Student: The target is a metallopeptidase from Caldisphaera sp., possibly just one domain of it: MIKYQKDIKLENLVRCVILSLNMDYIKQDNVFIIRSFNTKTKAVARIYSIPSAIRYVMKIEPIYVIEIISEKFDKLTYDEKVKVIIHELLHIPIGFTGGLRPHGDKVNERIVNKLFKKINLENCIY

The starting design is an 84-residue minibinder: SELERRRKILREFLISLRAFLKKLSSASDGEVAGEFKYLEKKVDKLLKRVDRAGTSEDELKSIFEDLKSLVESAIAILKAWRKR

Predicted complex (target, then binder):
């Protein structure tokens, strides 16, 4: 049975990563983290948003939910966990305009590694 | 038609929103879980209205207005739950 949980420590880490990378365009109050258990997926994390057509009609701010697949995520090292977080955050378009950037020029392992090398995590407790 | 396309997009989103609210209710407890379950029931009612509305522009507009209120409530509950 798939099970979901809130994780405040992980949510705090995500906020710390956003701040440490100067991702000022991200409205942190509109980004939520939820953990899942017993999912049958190869993914370590997933990100969800409201479809742009719906959000435009309703005139609401973008919101994002990042699902962390616990069995895959929890066995990662701290550094790998941070890279997963960076990867999911890269899907959020600059300007916080809504929708999701696809994998490609703006969302890939090379960019994640580049950001990870420059990030200062001294104040990020997990 | 454009109205039929809007109806299909609305229906797909409502189905996804219901599934998401169920995840949130199962991830929470007490009063917060009850709030998410209440919104889940409201999504069910909206789905029935979408199915009955057909391509009625007035009915679809009314459903979108109620959906906006529901989504705003869900976001408020999420934000309150985070602070706990």
């Amino acid at each position: 049975m798939i099970k979901y949980q809130k994780d405040i420590k992980l949510e705090n880490l995500v906020r710390c990563v956003i701040l440490s990378l100067n991702m000022d365009y991200i409205k942190q109050d509109n980004v939520f983290i939820i953990r899942s258990f017993n999912t049958k997926t190869k993914a370590v994390a997933r990100i969800y948003s409201i479809p742009s057509a719906i959000r435009y009609v309703m005139k609401i701010e973008p919101i994002y939910v990042i699902e962390i697949i616990s069995e895959k995520f929890d066995k990662l090292t701290y550094d790998e966990k941070v890279k997963v977080i960076i990867h999911e955050l890269l899907h959020i378009p600059i300007g916080f305009t809504g929708g999701l950037r696809p994998h490609g020029d703006k969302v890939n392992e090379r960019i994640v590694n580049k950001l990870f090398k420059k990030i200062n995590l001294e104040n990020c407790i997990y | 038609s454009e109205l039929e396309r809007r109806r299909k997009i609305l229906r797909e989103f409502l189905i996804s929103l219901r599934a998401f609210l169920k995840k949130l209710s199962s991830a929470s407890d007490g009063e917060v879980a009850g709030e998410f379950k209440y919104l889940e029931k409201k999504v069910d009612k909206l789905l029935k209205r979408v199915d009955r509305a057909g391509t009625s522009e007035d009915e679809l507009k009314s459903i979108f207005e109620d959906l906006k209120s529901l989504v705003e409530s869900a976001i408020a509950i999420l934000k309150a739950w985070r602070k706990r």

Where do they meet?

Tutor: The binder's first and third helices lie across target strands bearing Phe32, Ile34 and Val65, a hydrophobic helical patch with Ile54, Val57 and Met58, and nearby loops. All structures and binding effects here are computed predictions, not measurements.

Student: Trial 1 makes the binder mutations F64L and R82L. Phe64 rests on target Ile54 and Val57. Arg82 forms salt bridges with target Glu11 and Asp29 and hydrogen bonds to the backbone of Asp29 and Val31. What happens?

Tutor: Predicted affinity decreases sharply, and the model cannot place the binder reliably. Leucine can make none of arginine's polar bonds and offers less surface than phenylalanine, so either mutation could be responsible. The start remains the running best.

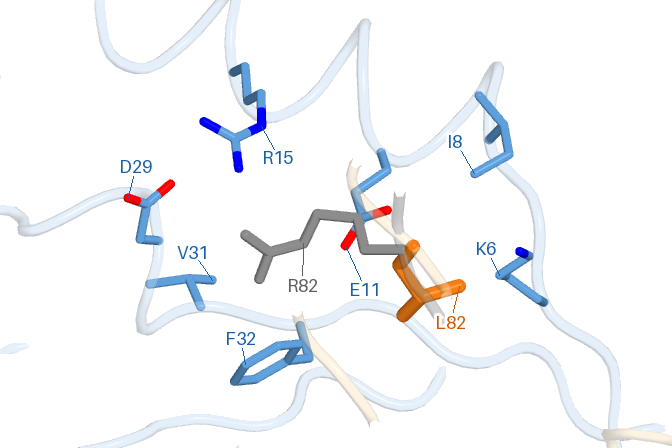
R82L is overlaid on the earlier pose near target Glu11, Asp29 and Val31, with the old side chain gray, the new one orange and target residues blue. Each close-up shows one of several predicted models, with close polar atoms joined by dashes; a bond that most other predictions lack is treated as absent in the text.

Student: Trial 2 tries L24I and L67K. Leu24 grazes target Ile34, and Leu67 leans on target Met58.

Tutor: The pair is predicted to weaken binding, leaving the pose uncertain. Lysine may put a charge against a greasy surface, and isoleucine suits helices somewhat less than leucine.

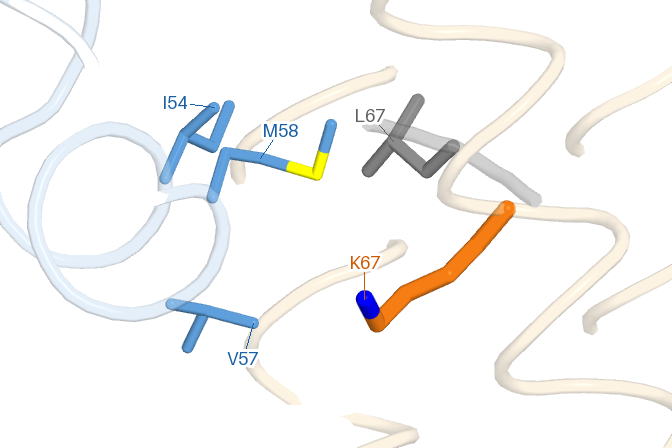
L67K is shown with target Ile54, Val57 and Met58.

Student: Trial 3 combines L24H with S26W, where the serine just brushes target Tyr4. How does it fare?

Tutor: It is much less likely to bind, by the model, and no dependable pose emerges. Such faint original contacts explain little, though Leu24's hydrophobic shape may matter.

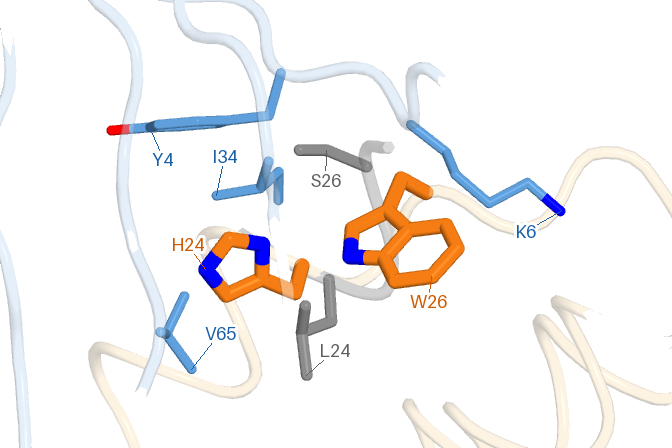
S26W and L24H are overlaid on the earlier pose near target Tyr4, Lys6, Ile34 and Val65.

Student: Trial 4 is K68F with R82W. Lys68 lies against target Met58 and hydrogen-bonds to its backbone, while Arg82 holds its polar network.

Tutor: This is predicted to be highly deleterious, with no trustworthy placement. Both mutations trade a flexible, charged hydrogen-bond donor for a rigid ring, which probably cannot reach the same backbone oxygens.

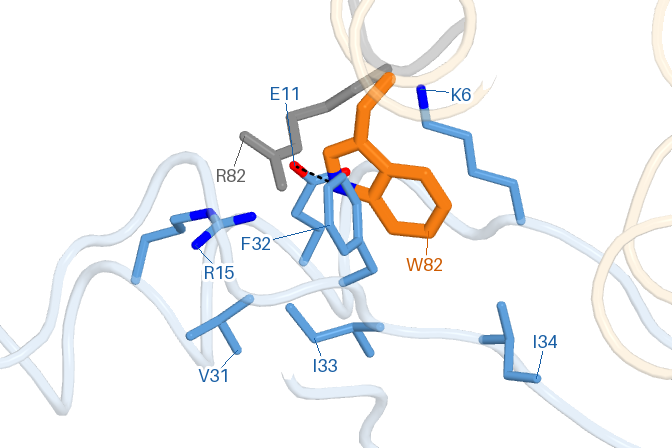
R82W appears beside target Glu11, Arg15, Val31 and Phe32.

Student: In trial 5, F64E and K68V replace the ring on target Ile54 and Val57 and the lysine on target Met58. What follows?

Tutor: Predicted affinity decreases. Glu64 touches Met58 instead, and Val68 only skims Met58 and Ile60, without the hydrogen bond. Binder Phe20 gains target Ile50, but binder Val71 loses Met58. The hydrophobic patch seems less well covered.

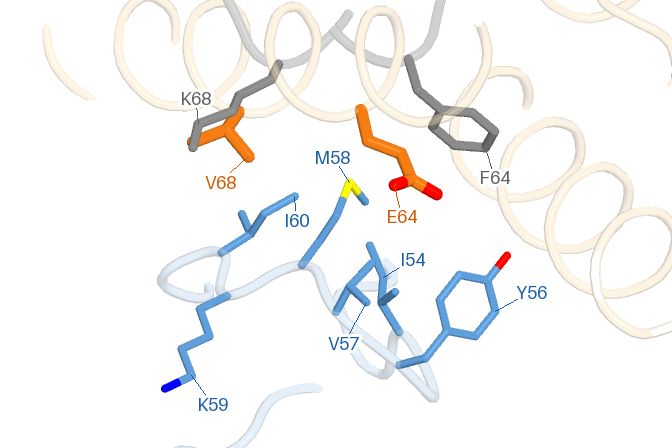
F64E and K68V are shown with target Ile54, Val57, Met58 and Ile60.

Student: Trial 6 brings A27L and W81E. Ala27 nestles against target Tyr4, Gln5 and Ile34. Trp81 lies on target Lys6, with a backbone hydrogen bond to it.

Tutor: Together they are predicted to be damaging, and the binder's position becomes unclear. Leucine may be too large for alanine's spot, but the pair does not separate the two effects.

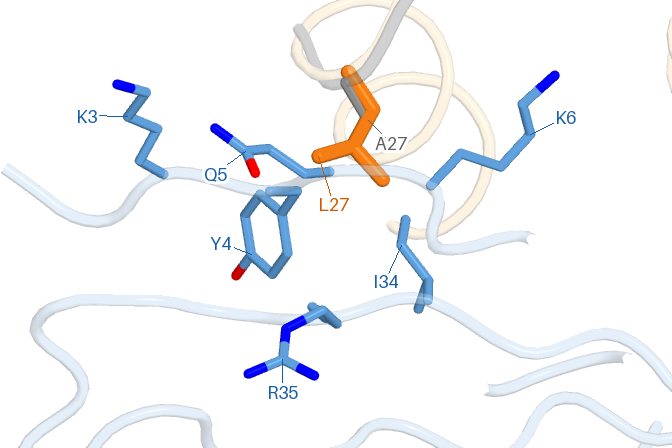
A27L is overlaid on the earlier pose among target Tyr4, Gln5 and Ile34.

Student: What about trial 7, K68D and E72F? Lys68 bonds to the backbone of target Met58, and Glu72 lightly touches target Ile60.

Tutor: Predicted affinity falls steeply, and no convincing complex forms. Aspartate is short and cannot donate lysine's hydrogen bond, a plausible cost, although the new ring could also contribute.

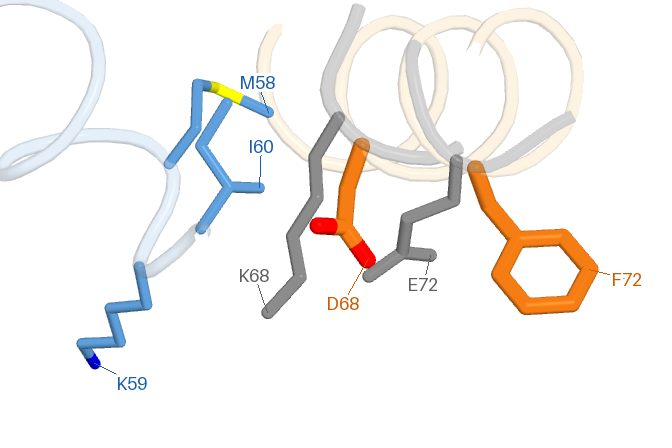
K68D and E72F are drawn with target Met58, Lys59 and Ile60.

Student: Trial 8 pairs S26N, at the slight contact with target Tyr4, with L78E. Leu78 sits against target Phe32.

Tutor: The model makes this variant far less likely to bind and finds no reliable pose. Pressing a carboxylate against Phe32 would probably mean shedding water with little in return.

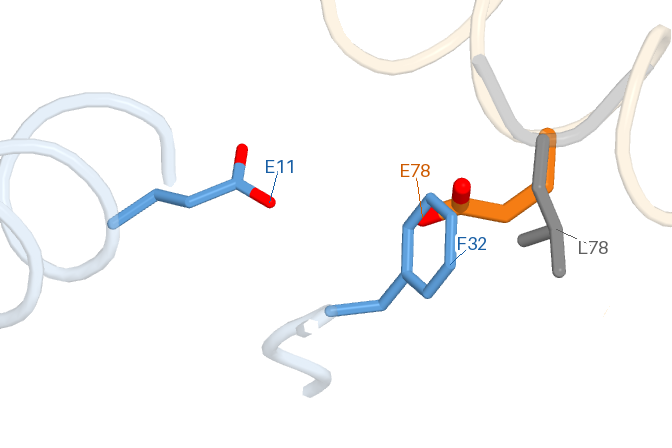
L78E is overlaid on the earlier pose near target Phe32 and Glu11.

Student: Trial 9 makes L67Y and K79S. Leu67 contacts target Met58, while Lys79 touches target Asp29 and Phe32 and hydrogen-bonds to Asn30. What is the result?

Tutor: The pair is predicted to be neutral, so the running best stays. The pose shifts: Tyr67 meets target Val57, and Ser79 hardly reaches Phe32. Binder Phe13 trades target Ile50 and Pro51 for Ala53 and Val57, and binder Leu17 replaces Ile9 on target Ile54. Gains and losses may cancel.

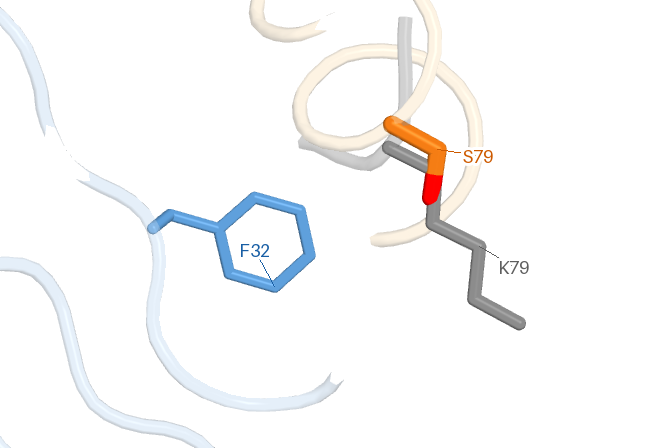
K79S is shown by target Phe32, with the old binder laid onto the new pose.

Student: Trial 10 has F20A and W81F. Phe20 rests on target Val65, and Trp81 on target Lys6.

Tutor: These are predicted to weaken binding greatly, and the pose is unresolved. Both side chains shrink, but removing Phe20's ring could leave a sizeable gap over the strands.

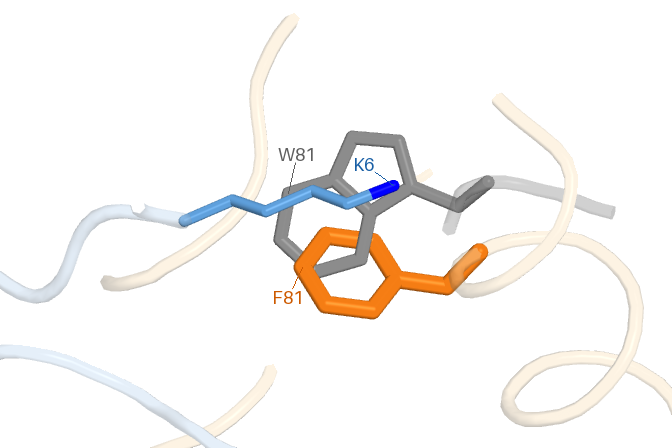
W81F is shown next to target Lys6.

Student: Trial 11 combines I9V and F20Q. Ile9 touches target Ile54, and Phe20 covers target Val65.

Tutor: A large decrease in affinity is predicted, without a settled pose. Valine removes just one carbon, whereas glutamine brings a polar amide to a hydrophobic contact, making it the likelier cause.

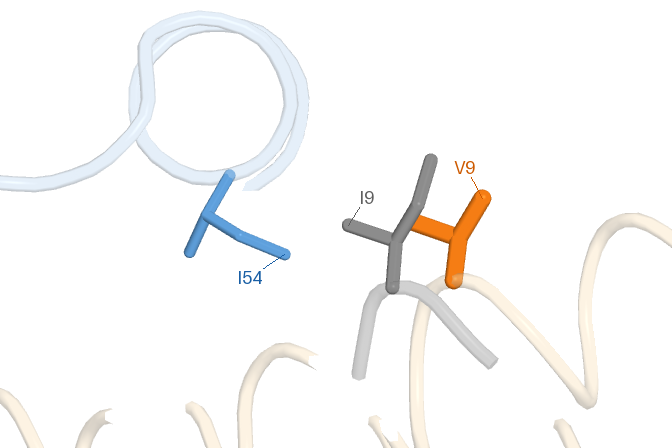
I9V is drawn beside target Ile54.

Student: Trial 12 tries K23V and K79Y. Lys23 lies along target Tyr4, and Lys79 meets target Asp29, Asn30 and Phe32. How do they do?

Tutor: They are predicted to be deleterious, and placement is uncertain. Valine lacks lysine's reach, and tyrosine may fit awkwardly by the loop. Losing Lys79 need not be costly in itself, given trial 9.

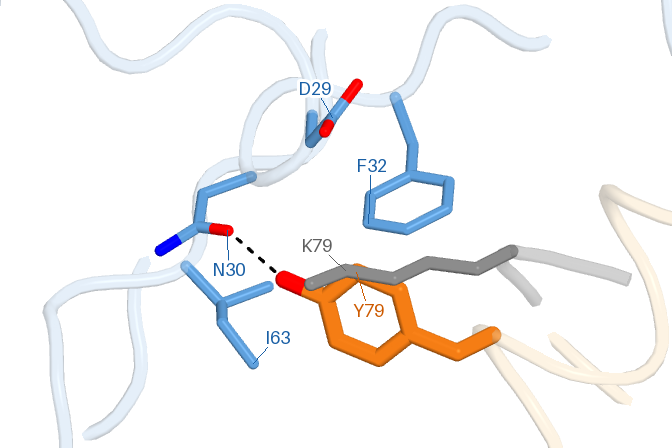
K79Y appears with target Asp29, Asn30 and Phe32.

Student: Trial 13 is F20Y with R82H, changing the ring on target Val65 and the arginine bridging target Glu11 and Asp29.

Tutor: This is predicted to be severely damaging, with no credible pose. Histidine is shorter than arginine and mostly uncharged, while tyrosine may bury an unpartnered hydroxyl.

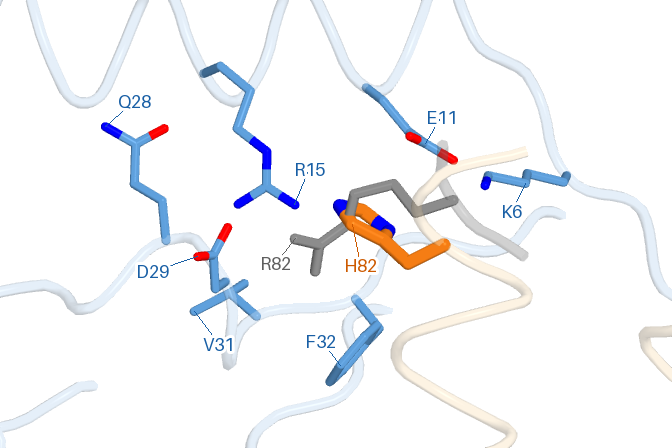
R82H is shown among target Glu11, Arg15, Asp29 and Val31.

Student: Trial 14 makes F13W and K79R. Phe13 contacts target Ile50, Pro51 and Ile54, and Lys79 sits by target Asp29, Asn30 and Phe32. What happens?

Tutor: Predicted affinity increases, and this becomes the running best, carrying both mutations forward. In a shifted pose, Trp13 covers target Ile54 and Val57. Arg79 keeps Asn30 and Phe32 and adds a hydrogen bond to the Asp29 backbone. Binder Ser16 gains target Pro51, and Phe20 moves from Val65 to Ser49 and Ile50. Binder Ile9 and Lys23 lose their contacts. The broader ring and arginine's extra donors may both help.

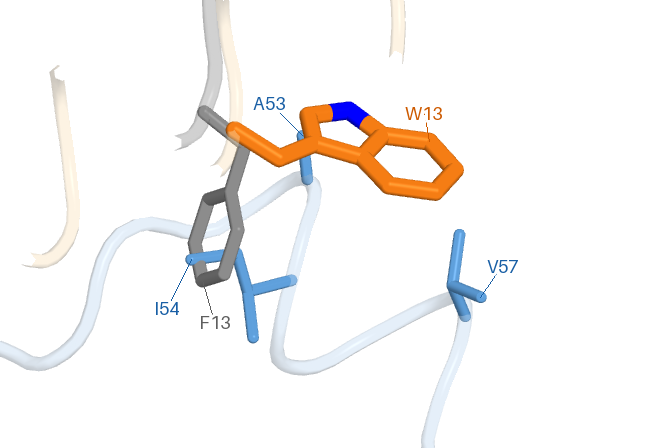
F13W is shown with target Ala53, Ile54 and Val57, the old binder laid onto the new pose.

Student: Trial 15 adds S26E and W81E. In the running best, Ser26 has no consistent target contact and Trp81 rests on target Ile34.

Tutor: The pair is predicted to be strongly beneficial, and both mutations join the running best. Glu26 has no lasting contact either, Glu81 only brushes target Tyr4 and Lys6, and binder Leu24 gains target Tyr48. These contacts hardly explain so large a gain. W81E also appears in trial 6, so its partner mutation or the pose probably matters.

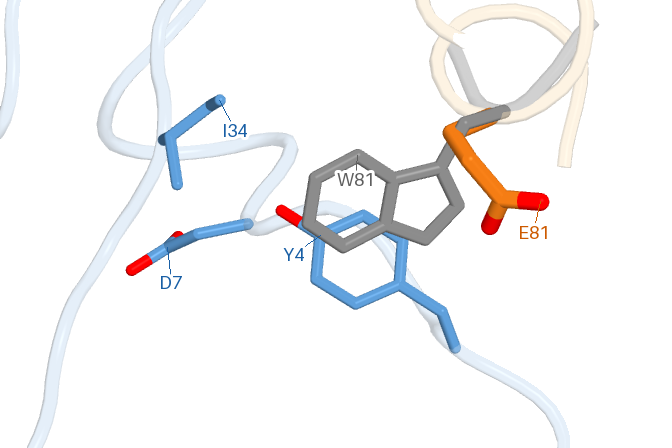
W81E is drawn near target Tyr4, Asp7 and Ile34.

Student: Trial 16 tries A27S and R84Q. Ala27 now sits against target Glu67, and Arg84 grazes target Lys6.

Tutor: By the model, this is far less likely to bind, so neither is kept. Ser27 stays against Glu67 and hydrogen-bonds to it and to target Tyr48, while Gln84 still grazes Lys6. The contacts do not account for the drop, but added hydrogen bonds evidently guarantee nothing.

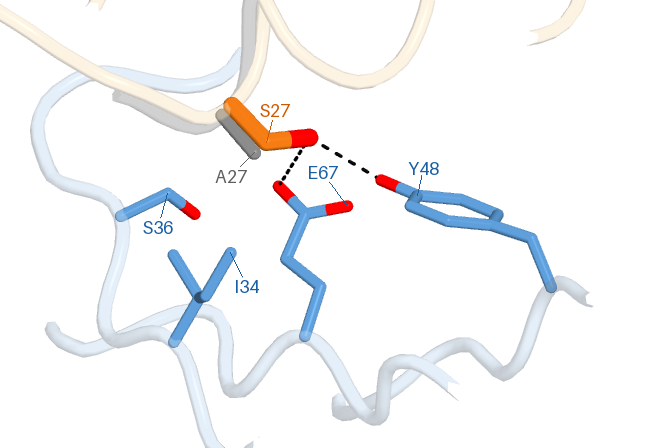
A27S is shown with target Ile34, Ser36, Tyr48 and Glu67.

Student: Which design is best overall?

Tutor: The one from trial 15, with F13W, S26E, K79R and W81E. It has a confidently modelled interface and is predicted to bind far better than the start: SELERRRKILREWLISLRAFLKKLSEASDGEVAGEFKYLEKKVDKLLKRVDRAGTSEDELKSIFEDLKSLVESAIAILRAERKR

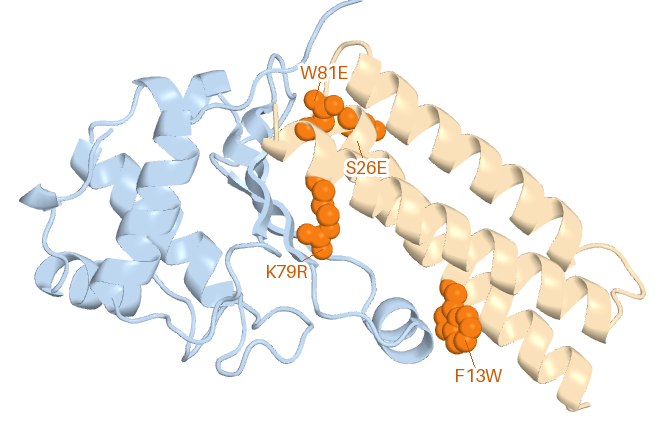
The final complex shows the target in pale blue, the binder in pale orange and side chains differing from the start as orange spheres.

Student: So what does this target want from a binder?

Tutor: Paired mutations make single-position lessons tentative, but the predictions favor broad hydrophobic coverage. Binder Trp13 covers target Ala53, Ile54 and Val57, with Phe64 also on Val57 and Val71 on Met58. Binder Phe20 spans target Tyr48 through Pro51, while Leu24, Ile75 and Leu78 supply aliphatic contacts to target Tyr48, Ile50, Ile63, Val65 and Phe32.

Around that core, they favor long basic side chains: Lys68 against target Met58, Arg79 against Phe32, and Arg82 bonding to the backbone of Asp29 and Val31. Alanine suits binder position 27, and glutamates at 26 and 81 are favored together in this pose.

The predictions argue against charges at binder positions 64, 67 and 78, and against replacing Phe20, Leu24, Ala27, Lys68 or Arg82, even with something as similar as tyrosine for phenylalanine.